Mutating a nanobody against a DUF4174 domain-containing protein

The target is a DUF4174 domain-containing protein from Algoriphagus sanaruensis.

Target sequence: MIWMLFLLLVSFQETPQKPKDLVWKYRILIIQGRNEPKLFEETLKAEIEERKLALFWFSEGKLEKTIYPKRIDEASFLSLIEKKERWILIGLDGGKKAVGVEDPDFETLKKIIDSMPMRRLERSRNG

Starting nanobody, numbered sequentially like the target: EVQLQASGGGLVQAGGSLRLSCAASGSIYRVLAMAWYRQSPGKERELVAKSNDLVTTYADSVKGRFTISNDAAKNTVDLQMNSLKPEDTAVYYCNANVVRRSSSSGRSYDVWGQGTQVTVSS

A model of the two together, with the target as the first chain:
Amino acid sequence: MIWMLFLLLVSFQETPQKPKDLVWKYRILIIQGRNEPKLFEETLKAEIEERKLALFWFSEGKLEKTIYPKRIDEASFLSLIEKKERWILIGLDGGKKAVGVEDPDFETLKKIIDSMPMRRLERSRNG
Amino acid sequence: EVQLQASGGGLVQAGGSLRLSCAASGSIYRVLAMAWYRQSPGKERELVAKSNDLVTTYADSVKGRFTISNDAAKNTVDLQMNSLKPEDTAVYYCNANVVRRSSSSGRSYDVWGQGTQVTVSS
């Protein structure tokens, strides 16, 4: 058994993603609070994925649920949202687009995302 | 009800430096990003630099010479312009993307400041 090779493989697999790593790949929705947002329902998954939206729900400073396939640096994501805010939406360009203190509503978020220039370009290329 | 005040323009020789400053005031919940644009006669307004603490973007023509910096506590943005060239001559405008204190949707919008003239003599 070659422990040196095993340690190297594990090390290379475990680089946590930072918000900057998602720029031009995903829109980012960070949610914080004890109550689970009504965004992780299976019925919403296709619309969330179509909009390239990565979701991160933090409760008491810990990532509780996510729609994103890789590990993240939790502190760097939490640094983007202020303690009084329930959620923040970041566009593909890394721009902060909207914040809220109330529970996120997917229909409202969808309207915000669908009004973005980069979203219109996505739809014109796919349609 | 959100206002931007820019300052720091003027006349400078090529190779010189200037620092522009811009402050946002009014009924602001949060400033999400601040930026500098410029416009030369006969040309469209173009982005010079933009920052939101996550992403900093510069026009290719100013990379390595200009530095944008912002102070979120004061809602200010500065543009340090070094190694100035005659082609940097333009009216410079600050811009802020803000969420108003009374916003019901949490959506941000752009606010523009008045321009400040920068003239770089050869």

All structures and effects described here are computed predictions, and none has been checked by experiment.

1. Q: What happens when the starting nanobody takes S102M and R107K, both in CDR3?

A: The pair is predicted to improve binding, and this becomes the best design so far. S102 has no lasting contact, whereas methionine reaches the target's K84 and V101. K107 gives up the arginine's contact with target I112 and its hydrogen bond to S115. The binder's Y29 also leaves target K84, and its S108 loses a backbone hydrogen bond with target K97. The added nonpolar contact may outweigh these losses, but neither mutation can be credited alone.

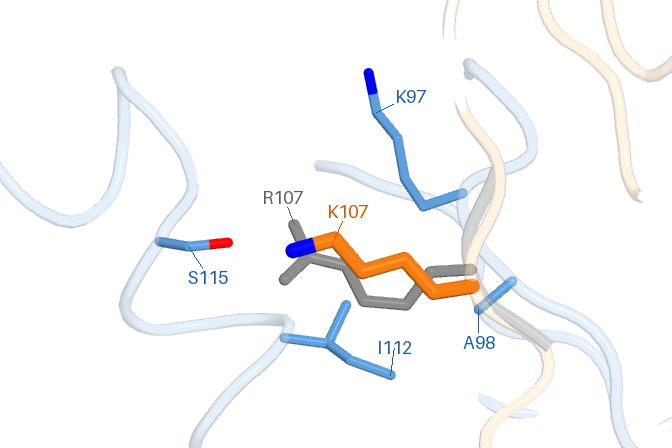
R107K is shown near target K97, A98, I112 and S115, with the old side chain gray, the new one orange and target residues blue. Only one of the repeated predictions is pictured each time, with dashes for its possible hydrogen bonds; the discussion ignores those that don't recur across predictions.

2. Q: How does S104N in CDR3 compare with the best design so far?

A: Predicted binding is essentially unchanged, so S104 stays. Serine and asparagine both lie against the target's E102, and the binder's L54 picks up a contact with target L80. Either small polar side chain seems to suit this spot.

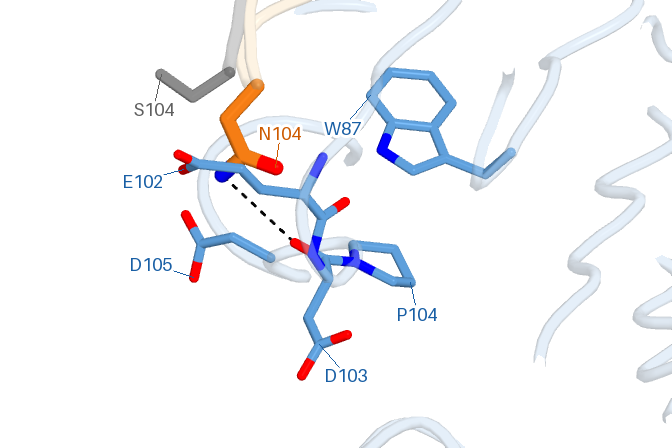
S104N is shown with target W87, E102, D103, P104 and D105.

3. Q: What follows from combining N52E in CDR2 with M102R in CDR3?

A: This design is expected to be a far weaker binder and is set aside. Beforehand, N52 rests against the target's G95, and M102 against its K84 and V101. The variant cannot be placed reliably on the target, so its contacts are unknown. Both mutations put a charge where a neutral residue sat, and either could be responsible.

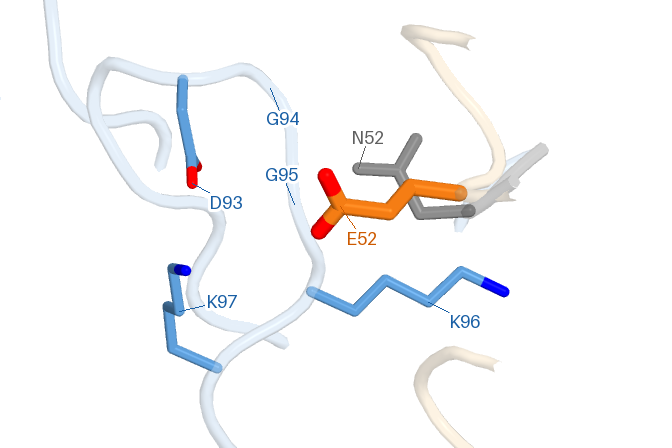
N52E appears beside the target stretch from D93 to K97.

4. Q: What is the effect of Y29F together with R30P in CDR1?

A: The predicted effect is strongly negative, and neither mutation is kept. Y29 hydrogen-bonds to the target's E85, while R30 forms salt bridges with target E82 and E85 and a hydrogen bond to the backbone of L80. No dependable binding mode emerges for the variant. Phenylalanine lacks the hydroxyl, and proline removes the charge while constraining the loop, so the pair probably dismantles this polar network.

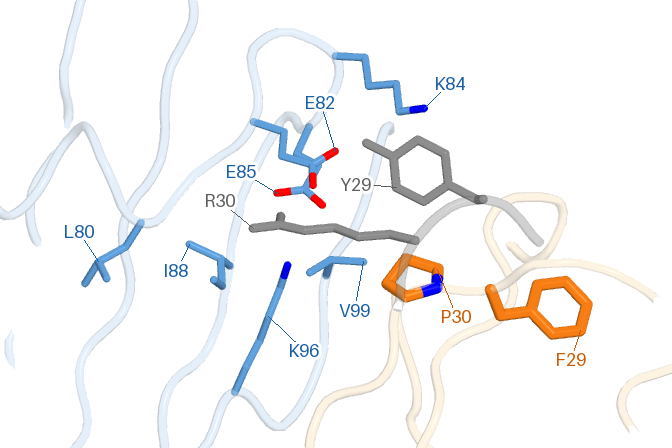
Y29F and R30P are drawn among target L80, E82, K84, E85, I88, K96 and V99.

5. Q: How does the binder fare with D53E and L54F in CDR2?

A: It is predicted to bind much worse, so both original residues remain. D53 makes a salt bridge with the target's K96, and L54 nestles against target P19, V23 and G94. The variant's position on the target is uncertain. Both mutations keep the chemical character but add size, which suggests a tight fit at one or both positions.

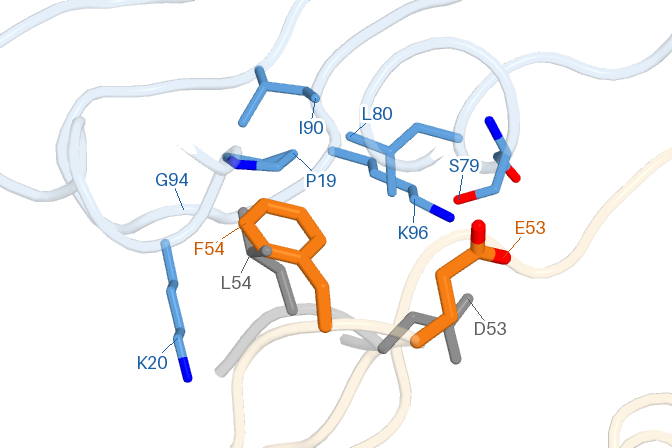
D53E and L54F are shown with target P19, K20, S79, L80, I90, G94 and K96.

6. Q: What do Y29W and R30F do in CDR1?

A: Together they are predicted to impair binding severely and are dropped. The model finds no convincing arrangement to replace the bonds that Y29 and R30 make with the target's L80, E82 and E85. Large rings offer nonpolar surface, but this acidic loop plausibly needs a positive partner. The separate cost of each mutation is unknown.

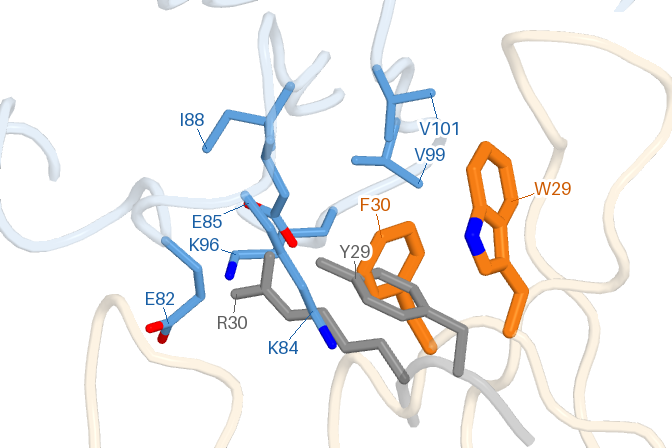
Y29W and R30F are drawn near target E82, K84, E85, I88, K96, V99 and V101.

7. Q: What does N52E do on its own?

A: The design is expected to be a much weaker binder, and N52 is retained. Asparagine touches the target's G95, while glutamate leaves the complex without a trustworthy structure. A longer, charged side chain may fit poorly against this glycine-rich loop, which also carries the acidic D93. This mutation alone could account for the result of design 3.

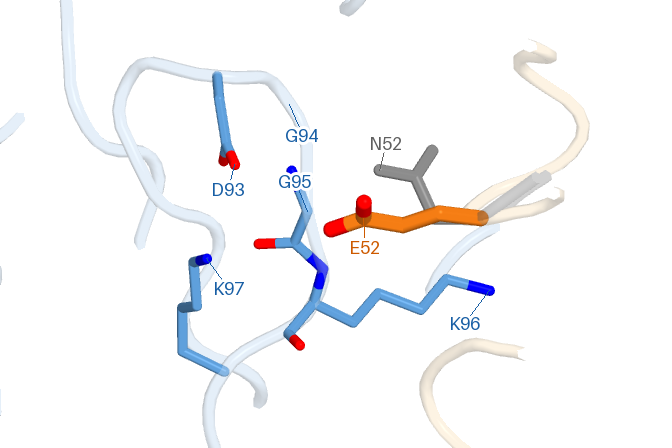
N52E is laid onto the earlier design's pose, beside target D93, G94, G95, K96 and K97.

8. Q: How do M102R and S108K, both in CDR3, work out?

A: Their predicted effect is sharply negative, so the best design so far is unchanged. M102 lies against the target's K84 and V101, and S108 only grazes target K97. The new contacts cannot be modelled with confidence. Each mutation brings a positive charge near a target lysine, so repulsion is plausible, although neither is tested alone.

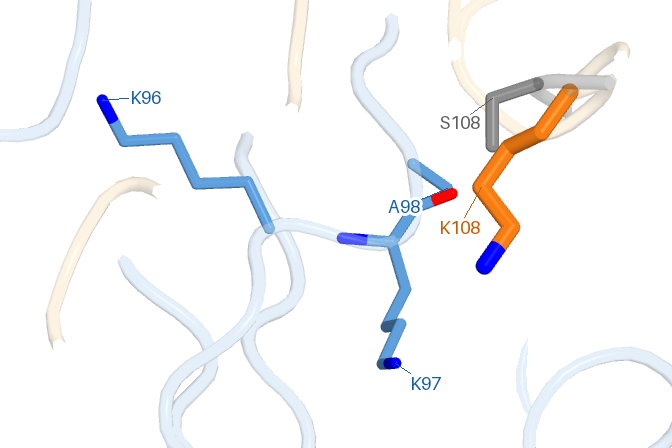
S108K is overlaid on the earlier design's pose, with target K96, K97 and A98.

9. Q: What comes of V55G in CDR2?

A: Binding is predicted to be far worse, and the mutation is discarded. Valine sits against the target's V23, and the glycine variant has no reliable placement. Removing the side chain takes away a hydrophobic contact and loosens the backbone, either of which could unsettle CDR2.

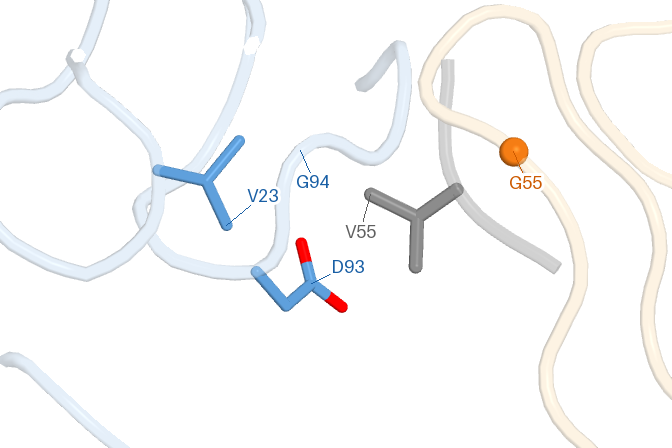
V55G is placed on the earlier design's pose, near target V23, D93 and G94.

10. Q: What is the effect of L32F in CDR1?

A: It is predicted to improve binding greatly, making this the best design so far. Leucine touches only the target's K96, whereas phenylalanine spans K96, K97, A98 and V99. The broad ring probably covers this strand and the nonpolar parts of its lysines more fully. Elsewhere, binder Y29 regains target K84, binder S103 forms a backbone hydrogen bond with target V101, and binder S105 meets target W87.

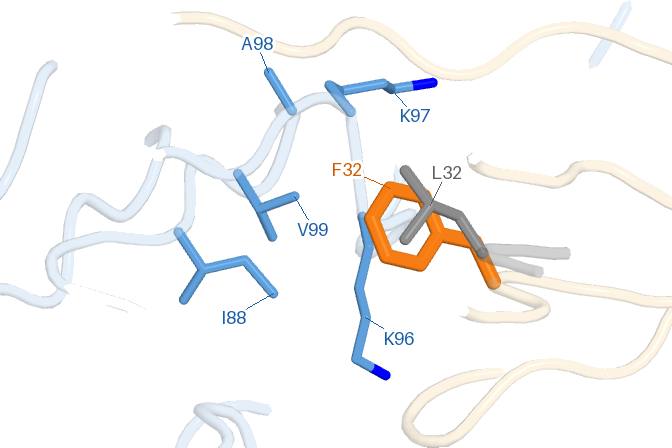
L32F is shown with target I88, K96, K97, A98 and V99.

11. Q: With F32 in place, how does R30K in CDR1 compare?

A: The predicted effect is neutral, and R30 stays. Lysine loses the arginine's hydrogen bond to the target's L80 backbone and its packing against K96, but forms salt bridges with both E82 and E85, where arginine here bridges only E85. Both residues sit near the like-charged target K96. Positive charge facing the glutamates seems to matter more than which residue supplies it.

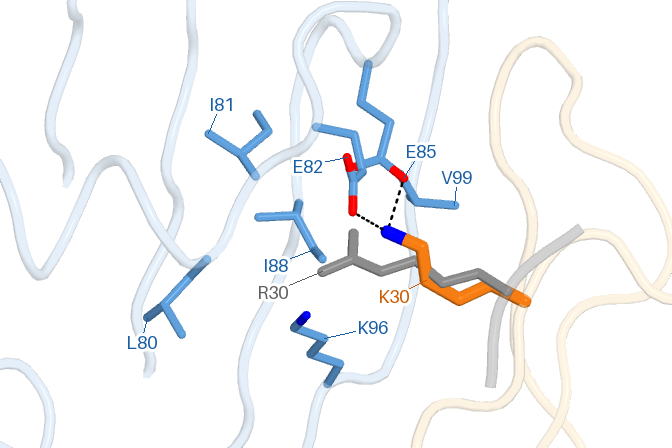
R30K is drawn among target L80, I81, E82, E85, I88, K96 and V99.

12. Q: What happens with Y29E in CDR1?

A: The design is predicted to bind much worse, so tyrosine remains. Y29 lies along the target's K84 and E85 and hydrogen-bonds to E85. Glutamate trades all of that for a salt bridge with K84. The binder's R30 also loses its hold on target L80 and K96, and its V99 parts from the target's V99, although binder S104 gains a backbone bond to target V101. One salt bridge apparently cannot replace the tyrosine, especially with the acidic E82 and E85 nearby.

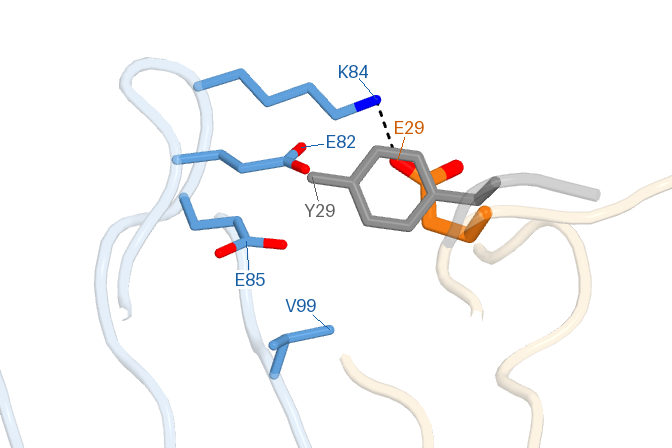
Y29E appears with target E82, K84, E85 and V99.

13. Q: How does the binder respond to V99S in its CDR3?

A: It is expected to be a weaker binder, and valine is kept. The binder's V99 touches the target's own V99, while serine makes no persistent contact. Binder S103 and S105 also lose target V101 and W87, though L54 gains target V23. A small polar residue probably gives less support to this hydrophobic spot and the adjoining loop.

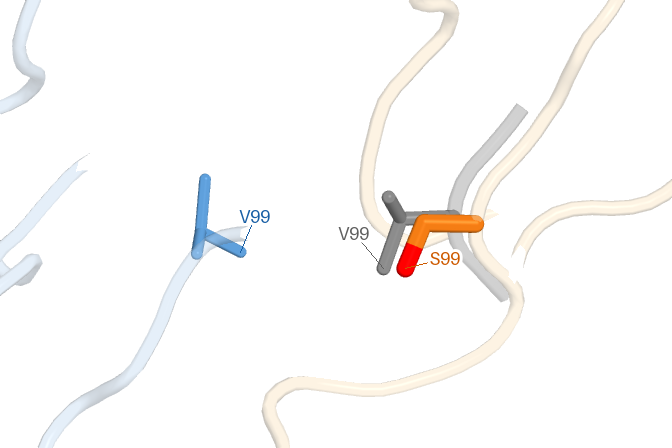
The binder's V99S is shown opposite the target's V99.

14. Q: What does M102Y do in CDR3?

A: Predicted binding stays about level, and M102 is retained. Methionine touches the target's V101, but tyrosine finds no regular partner. Binder S103, S104 and S105 lose their contacts too, while Y29 gains target V99. The contacts do not explain why these losses cost so little, but methionine itself appears dispensable here.

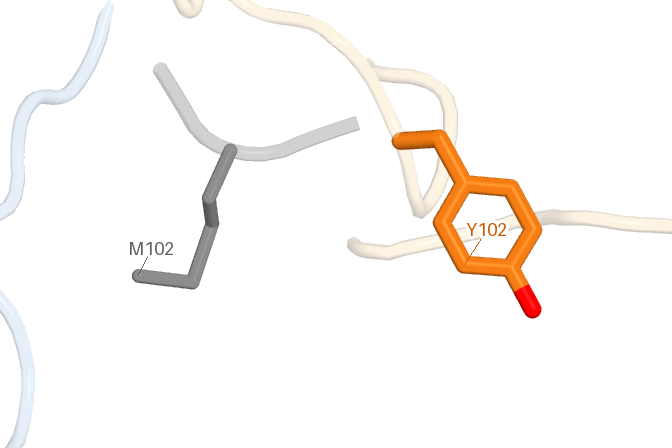
M102Y is shown with the old binder laid onto the new pose and no target residue close enough to draw.

15. Q: What is the effect of Y109D in CDR3?

A: The predicted effect is positive, giving a new best design so far. Neither tyrosine nor aspartate keeps in contact with the target. The backbone hydrogen bond to target V101 shifts from binder S103 to S104, and the two V99 residues separate. These changes do not explain the gain, which may come indirectly from loop shape or overall charge.

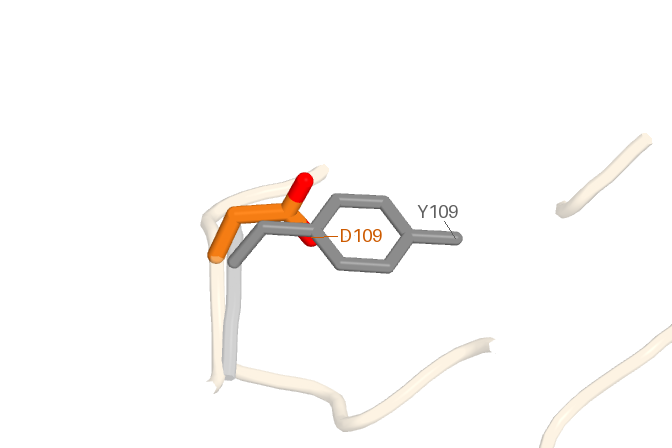
Y109D is shown with no target residue near enough to be drawn.

16. Q: With D109 in place, what comes of V55F in CDR2?

A: This design is predicted to bind better, and the mutation is kept. Valine reaches only the target's V23, while phenylalanine also lies against K20. Binder F32 adds target I88 and the two V99 residues meet again, though binder M102 leaves target V101. Taken with V55G, this suggests that the site rewards more hydrophobic surface.

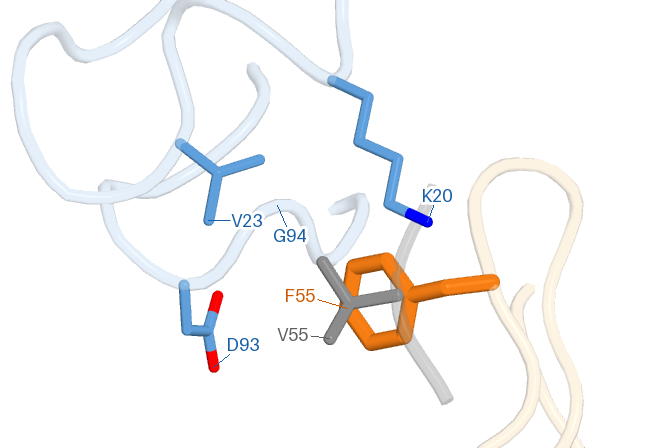
V55F is drawn with target K20, V23, D93 and G94.

Design 16 is the best overall. It carries L32F, V55F, S102M, R107K and Y109D, has a confidently modelled interface, and is predicted to bind far better than the starting nanobody.

Final sequence: EVQLQASGGGLVQAGGSLRLSCAASGSIYRVFAMAWYRQSPGKERELVAKSNDLFTTYADSVKGRFTISNDAAKNTVDLQMNSLKPEDTAVYYCNANVVRRMSSSGKSDDVWGQGTQVTVSS

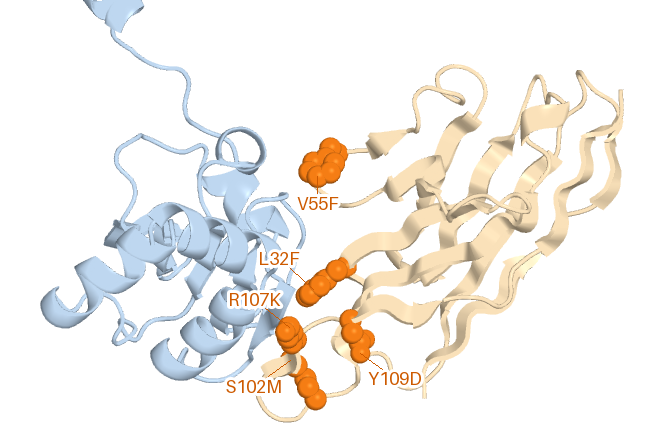
The whole final complex shows the target in pale blue and the binder in pale orange, with side chains that differ from the start as orange spheres.

For this target, the predictions favor aromatic side chains at two binder positions: F32 across target I88 and K96 to V99, and F55 against target K20 and V23. They also favor a hydrophobic valine at binder position 99, facing the target's V99. The target's E82 to E85 loop is best matched by tyrosine at binder position 29 and a positive residue, arginine or lysine, at 30.

In CDR2, the predictions support keeping the neutral N52, with D53 paired to target K96 and L54 against target P19, L80 and G94. In CDR3, binder S104, G106 and S108 make backbone hydrogen bonds with target V101, V99 and K97. Position 104 accepts serine or asparagine, position 102 accepts methionine or tyrosine, and aspartate is preferred to tyrosine at 109 for unclear reasons.

The binder changes to avoid, according to the predictions, are glutamate at 29 or 52, glycine at 55 and serine at 99. Replacing Y29 and R30 together with nonpolar residues, enlarging 53 and 54 together, and adding positive charges at both 102 and 108 are also disfavored, though the evidence there applies only to the pairs.